Designing a nanobody against a PepSY domain-containing protein

Our target today is a PepSY domain-containing protein from Roseobacteraceae, and our binder is a nanobody, with residues numbered by simply counting along each chain.

Target sequence: MSKLLLSTAAVLMLAAPAFAEDMKCNVPDQTTWMSQEDLTTMYVEQGYEVKNIKIDEGCYEIYGIDANGERVEIYVDPVTGIPVDAMSEESSDS

Starting nanobody, our first parent sequence: QVQLQESGGGLVQPGGSLRLSCAASGTIARIPGIGWYRQAPGKERELVASILYNDRIEYAESVEGRFTISRDNVKNTLYLQMNSLKPEDTAMYYCRDDFTKSWGQGTQVTVSS

Everything I show you, structures and outcomes alike, is computed: models generated the interfaces, and scoring those models gave the predicted effects on binding, so nothing here was measured.

The first candidate carries F99D, in the third binding loop, CDR3. In the parent sequence, the binder's F99 lies against the target's M42, Y43, Q46, Y48 and P83. With F99D, this binder is predicted to grip the target far worse. The model finds no placement for D99 that we can trust. A likely reason is that a small, charged side chain is a poor substitute for a large greasy ring in this largely hydrophobic spot. The parent sequence stays as it was.

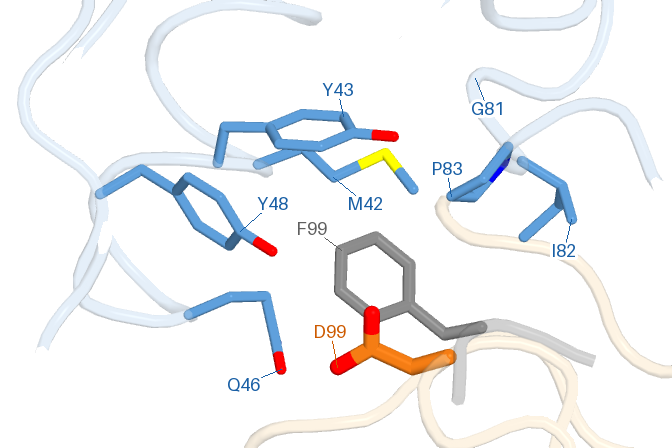
Close-up of F99D laid onto the earlier design's pose, with the old side chain in gray, the new one in orange and target residues including M42, Y43, Q46, Y48 and P83 in blue. Only one of the repeated predictions is pictured each time, with dashes for its possible hydrogen bonds; a bond that most other predictions lack is treated as absent in the text.

One position earlier in CDR3 is the mutation D98Y. The parent's D98 makes only marginal contact with the target's I82. D98Y is predicted to weaken binding severely. Again the model offers no reliable placement, so there are no new contacts to read. Tyrosine is much bulkier than aspartate and carries no charge, and either change might disturb the loop, but the contacts don't tell us which. We keep the same parent.

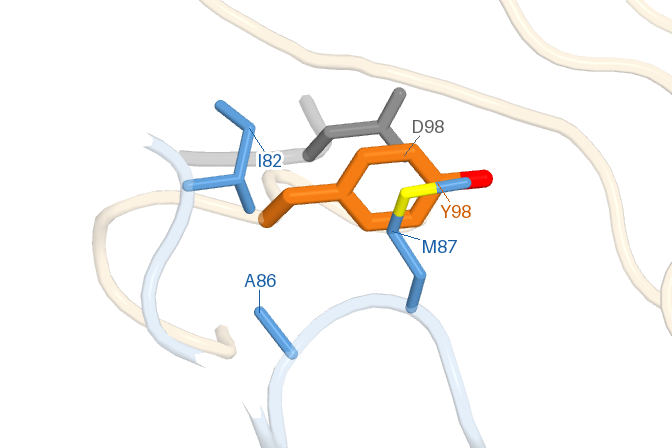
Close-up of D98Y, with the target's I82, A86 and M87 drawn.

Now K101D, also in CDR3. The parent's K101 sits against the target's D85 and forms a salt bridge with it, so this mutation reverses the charge. If the binder undergoes K101D, its complex with the target is expected to form about as readily as before. D101 rests on the target's A86 instead. The salt bridge is gone, yet the prediction hardly moves, which suggests that this charge pair contributes little here. With no gain to carry forward, K101 remains.

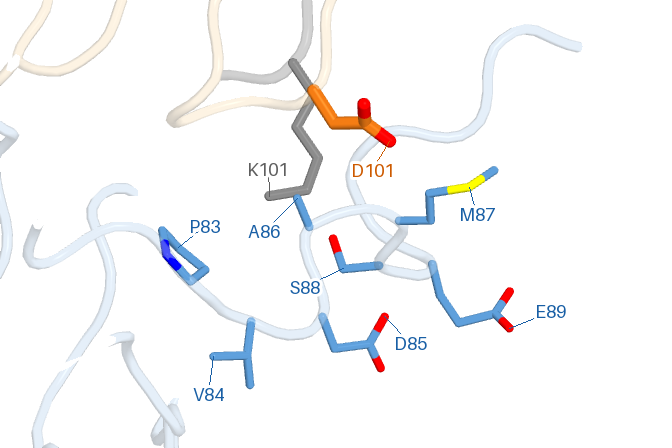
Close-up of K101D, with target residues including D85 and A86 drawn.

We move to the second binding loop, CDR2, for Y53L. In the parent sequence, the binder's Y53 covers the target's M34 and M42. With Y53L, this binder is predicted to grip the target far worse. L53 has no dependable placement in the model. Leucine is still hydrophobic, so greasiness alone doesn't seem to be enough; the aromatic ring, or the hydroxyl it carries, may be what matters. Y53 stays in the parent.

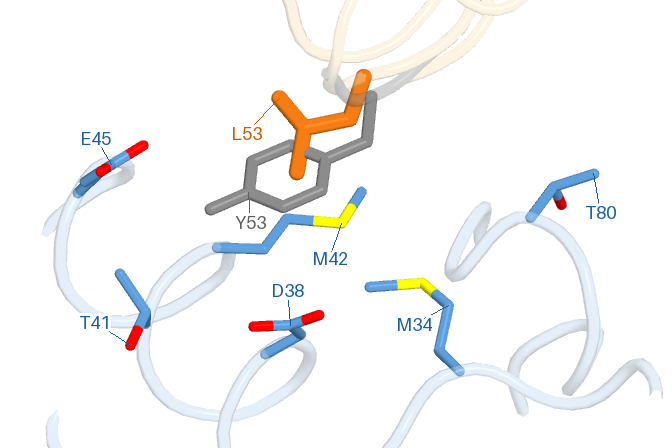
Close-up of Y53L laid onto the earlier design's pose, with target residues including M34 and M42 drawn.

Back to CDR3 and F99, the ring set among M42, Y43, Q46, Y48 and P83 of the target. This candidate carries F99L. The mutation is predicted to weaken binding by a large margin. The model can't place L99 with confidence. Leucine keeps the hydrophobic character but loses the flat aromatic ring, and that loss is a plausible cause. The parent sequence is unchanged.

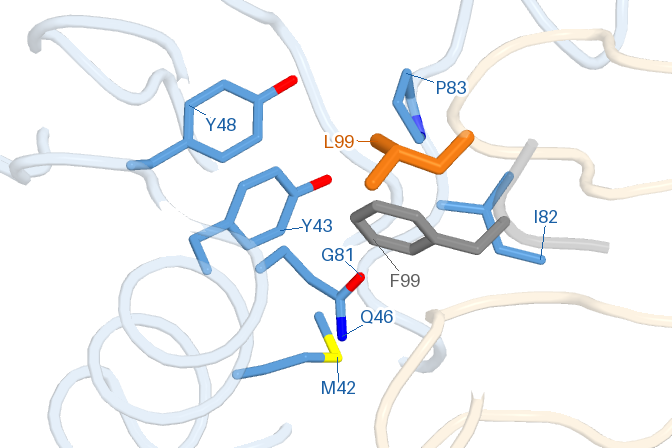
Close-up of F99L, with target residues including M42, Y43, Q46, Y48 and P83 drawn.

Next is R56F in CDR2. The parent's R56 only grazes the target's V79 and T80. If the binder undergoes R56F, its complex with the target is predicted to form far less readily. No trustworthy position for F56 emerges. Phenylalanine gives up arginine's charge and its capacity for hydrogen bonds, which may count near this edge of the target, though such slight contacts can't establish it. R56 is retained.

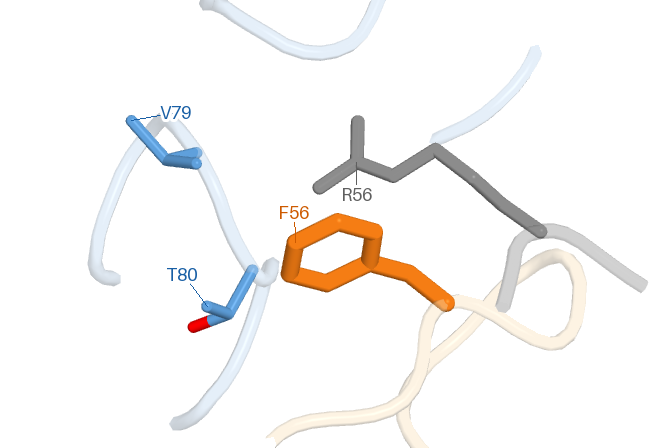
Close-up of R56F, with the target's V79 and T80 drawn.

What about a different aromatic at position 99? The candidate is F99W, again replacing the phenylalanine that touches M42, Y43, Q46, Y48 and P83 on the target. With F99W, this binder is predicted to grip the target worse, though not drastically so. W99 still meets M42, Y43, Q46 and P83, and it adds a hydrogen bond to Q46, but contact with Y48 is lost. Tryptophan is larger than phenylalanine, so the site may simply suit the smaller ring. We stay with F99.

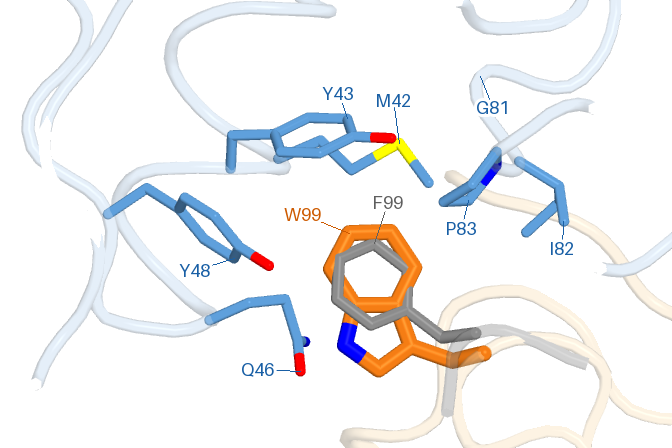
Close-up of F99W, with target residues including M42, Y43, Q46, Y48 and P83 drawn.

In the first binding loop, CDR1, we have R30N. The parent's R30 forms a hydrogen bond to the target's Q46 through its backbone, not its side chain. R30N is predicted to have essentially no effect on binding. N30 makes the same backbone hydrogen bond to Q46. That fits the chemistry, since a bond made by the backbone can survive a change of side chain. The parent sequence keeps its arginine.

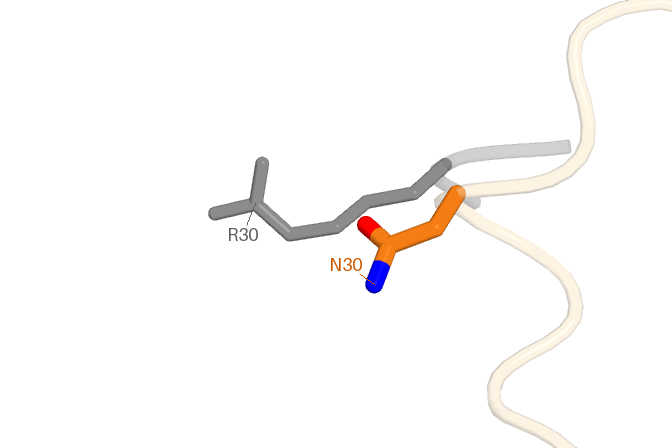
Close-up of R30N, with no target residue close enough to be drawn.

Two residues along in CDR1 sits P32, which presses against the target's M42 and Q46. The mutation is P32N. If the binder undergoes P32N, its complex with the target is predicted to form far less readily. The model gives N32 no convincing placement. Asparagine has neither proline's hydrophobic surface nor its rigid ring, and losing one or both could be the problem. P32 remains in the parent.

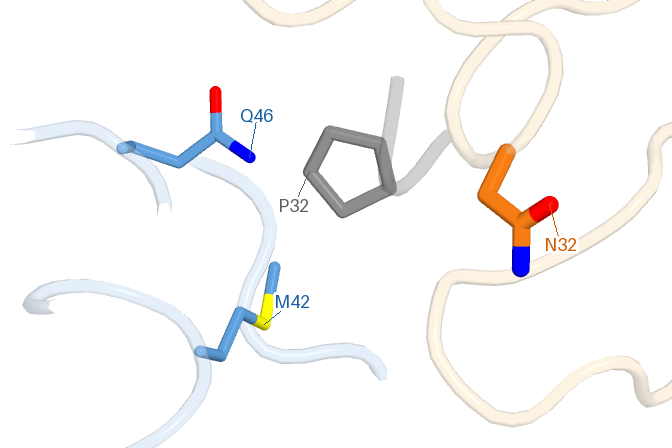
Close-up of P32N laid onto the earlier design's pose, with the target's M42 and Q46 drawn.

Here is F99 once more, still facing the target's M42, Y43, Q46, Y48 and P83, and the candidate is F99M. With F99M, this binder is predicted to grip the target far worse. M99 can't be positioned confidently. Methionine is hydrophobic and fairly long, but it's flexible and has no ring, so the inference again points to aromaticity. The same parent goes forward.

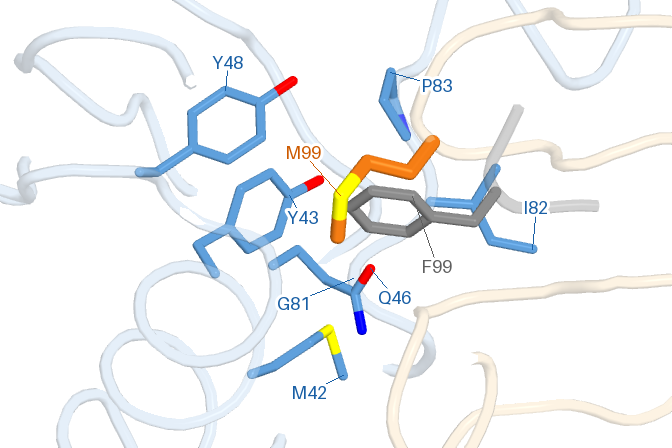
Close-up of F99M, with target residues including M42, Y43, Q46, Y48 and P83 drawn.

R56 also returns, now as R56L. Remember that this CDR2 arginine has only light contact with the target's V79 and T80. R56L is predicted to weaken binding, by a clear but not extreme margin. L56 keeps no lasting contact with the target. Elsewhere, the side chain of R30 picks up a hydrogen bond to the backbone of the target's E45, which evidently doesn't compensate. Like phenylalanine, leucine lacks arginine's charge and polar end, so the same tentative explanation holds. R56 stays.

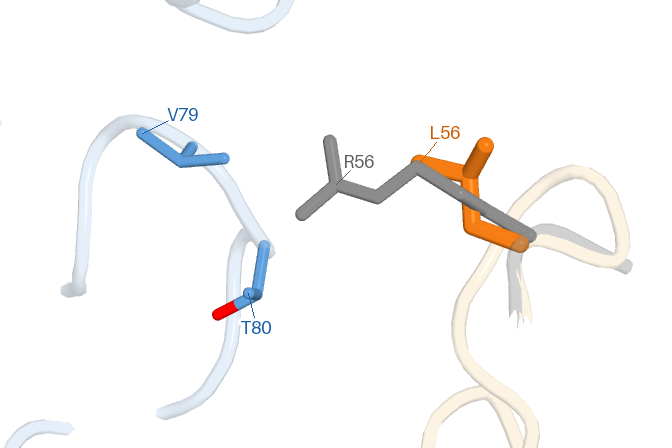
Close-up of R56L, with the target's V79 and T80 drawn.

Now Y53D, at the CDR2 tyrosine that covers M34 and M42 of the target. If the binder undergoes Y53D, its complex with the target is expected to form far less readily. No placement of D53 is reliable. Aspartate removes the ring and puts a negative charge where the parent has an aromatic surface beside two methionines, probably a poor match. Y53 is kept.

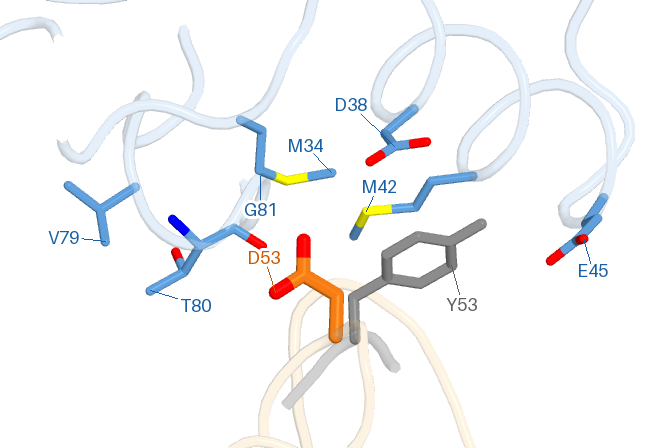
Close-up of Y53D laid onto the earlier design's pose, with target residues including M34, D38 and M42 drawn.

At P32, the CDR1 proline lying on M42 and Q46 of the target, the next mutation is P32V. With P32V, this binder is predicted to grip the target far worse. V32 has no settled position in the model. Valine is hydrophobic, so that property alone doesn't rescue the site; proline's rigid ring, which restrains the backbone, may be important. The parent sequence still has P32.

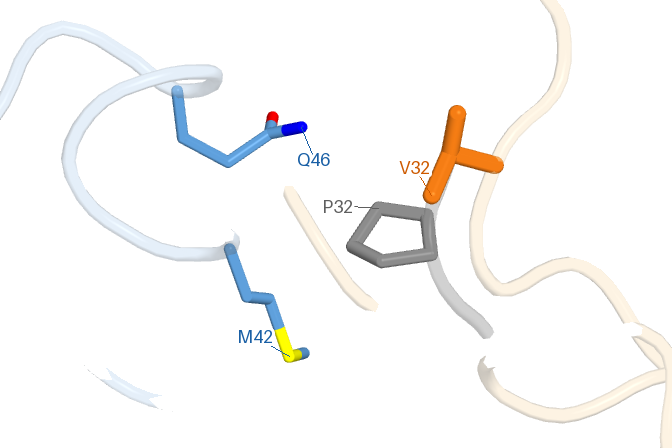
Close-up of P32V laid onto the earlier design's pose, with the target's M42 and Q46 drawn.

The following candidate carries N54K in CDR2. The parent's N54 has only a glancing contact with the target's D38. N54K is predicted to improve binding clearly. K54 now forms a salt bridge with D38, and the attraction between a positive lysine and a negative aspartate is the natural explanation. This mutation is carried forward, so the parent sequence now has K54.

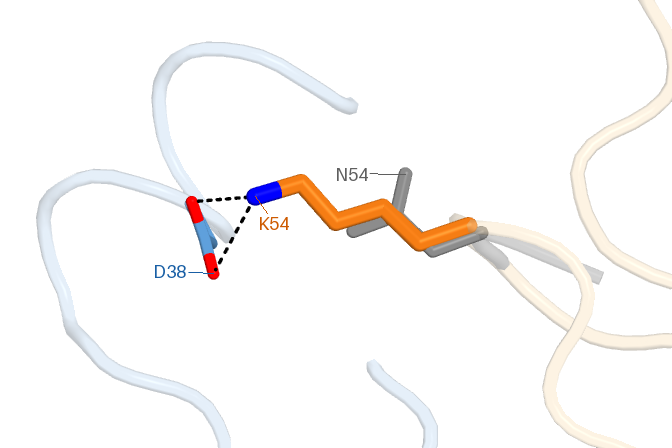
Close-up of N54K, with the target's D38 drawn.

On that new parent comes T100W, in CDR3 right beside F99. T100 has no steady contact with the target. If the binder undergoes T100W, its complex with the target is predicted to form more readily, again by a clear margin. W100 lies against the target's Y48 and makes a hydrogen bond to Q46. A large aromatic side chain that can also hydrogen-bond plausibly finds more to hold here than a small threonine. The parent sequence now carries both K54 and W100.

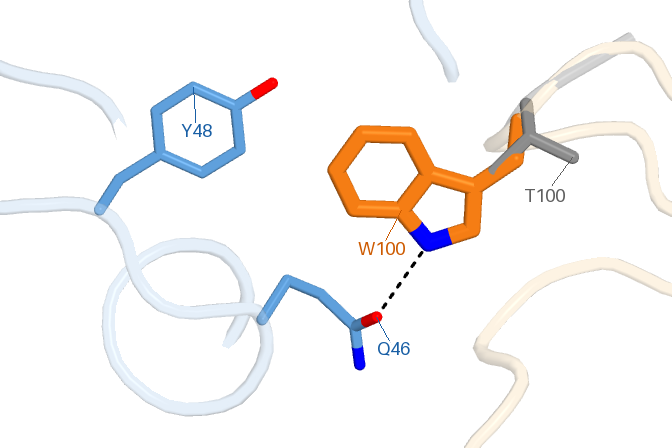
Close-up of T100W, with the old binder laid onto the new pose and the target's Q46 and Y48 drawn.

Then L52E, in CDR2. In the current parent, L52 rests on the target's T80. L52E is predicted to weaken binding severely. E52 still touches T80, but the hydrogen bond from R56's side chain to the backbone of the target's V79 disappears. Swapping a greasy side chain for a charged one may be unfavorable here, though the contacts explain only part of so large a drop. L52 stays.

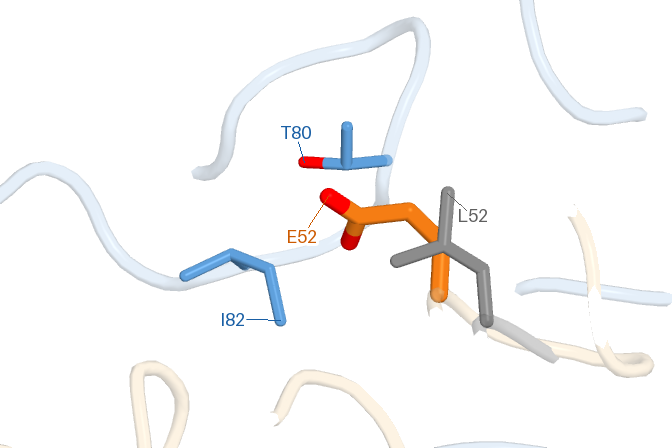
Close-up of L52E, with the target's T80 and I82 drawn.

So the overall best design is the starting nanobody with N54K and T100W, and it is predicted to bind far better than the start.

Final sequence: QVQLQESGGGLVQPGGSLRLSCAASGTIARIPGIGWYRQAPGKERELVASILYKDRIEYAESVEGRFTISRDNVKNTLYLQMNSLKPEDTAMYYCRDDFWKSWGQGTQVTVSS

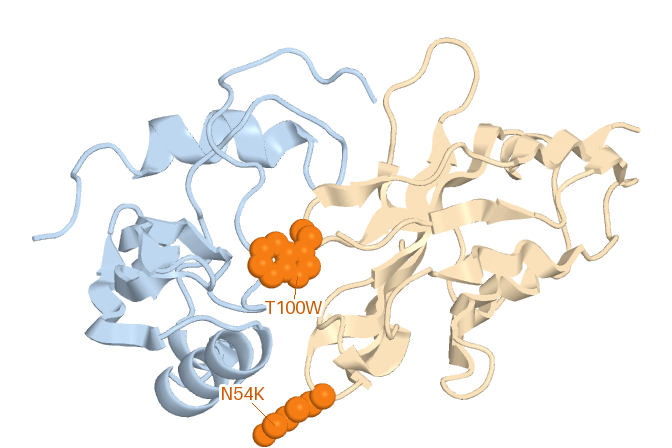
The whole final complex, with the target in pale blue, the binder in pale orange and the side chains that differ from the start as orange spheres.

What does this target want from a binder? The predictions favor a phenylalanine at 99, set among M42, Y43, Q46, Y48 and P83: tryptophan is a lesser substitute, while leucine, methionine and aspartate do much worse. They favor tyrosine at 53 over M34 and M42, and proline at 32 against M42 and Q46, where neither a polar nor another hydrophobic replacement holds up. Lysine at 54 suits D38, and tryptophan at 100 suits Q46 and Y48. Arginine at 56 is worth keeping, since both uncharged replacements lose ground. Leucine at 52 looks preferable to glutamate, and aspartate at 98 to tyrosine, but each rests on a single comparison. Positions 30 and 101 look more tolerant, at least in the starting design. Above all, avoid putting negative charge at 52, 53 or 99, and don't assume that any hydrophobic side chain can replace an aromatic ring or a proline.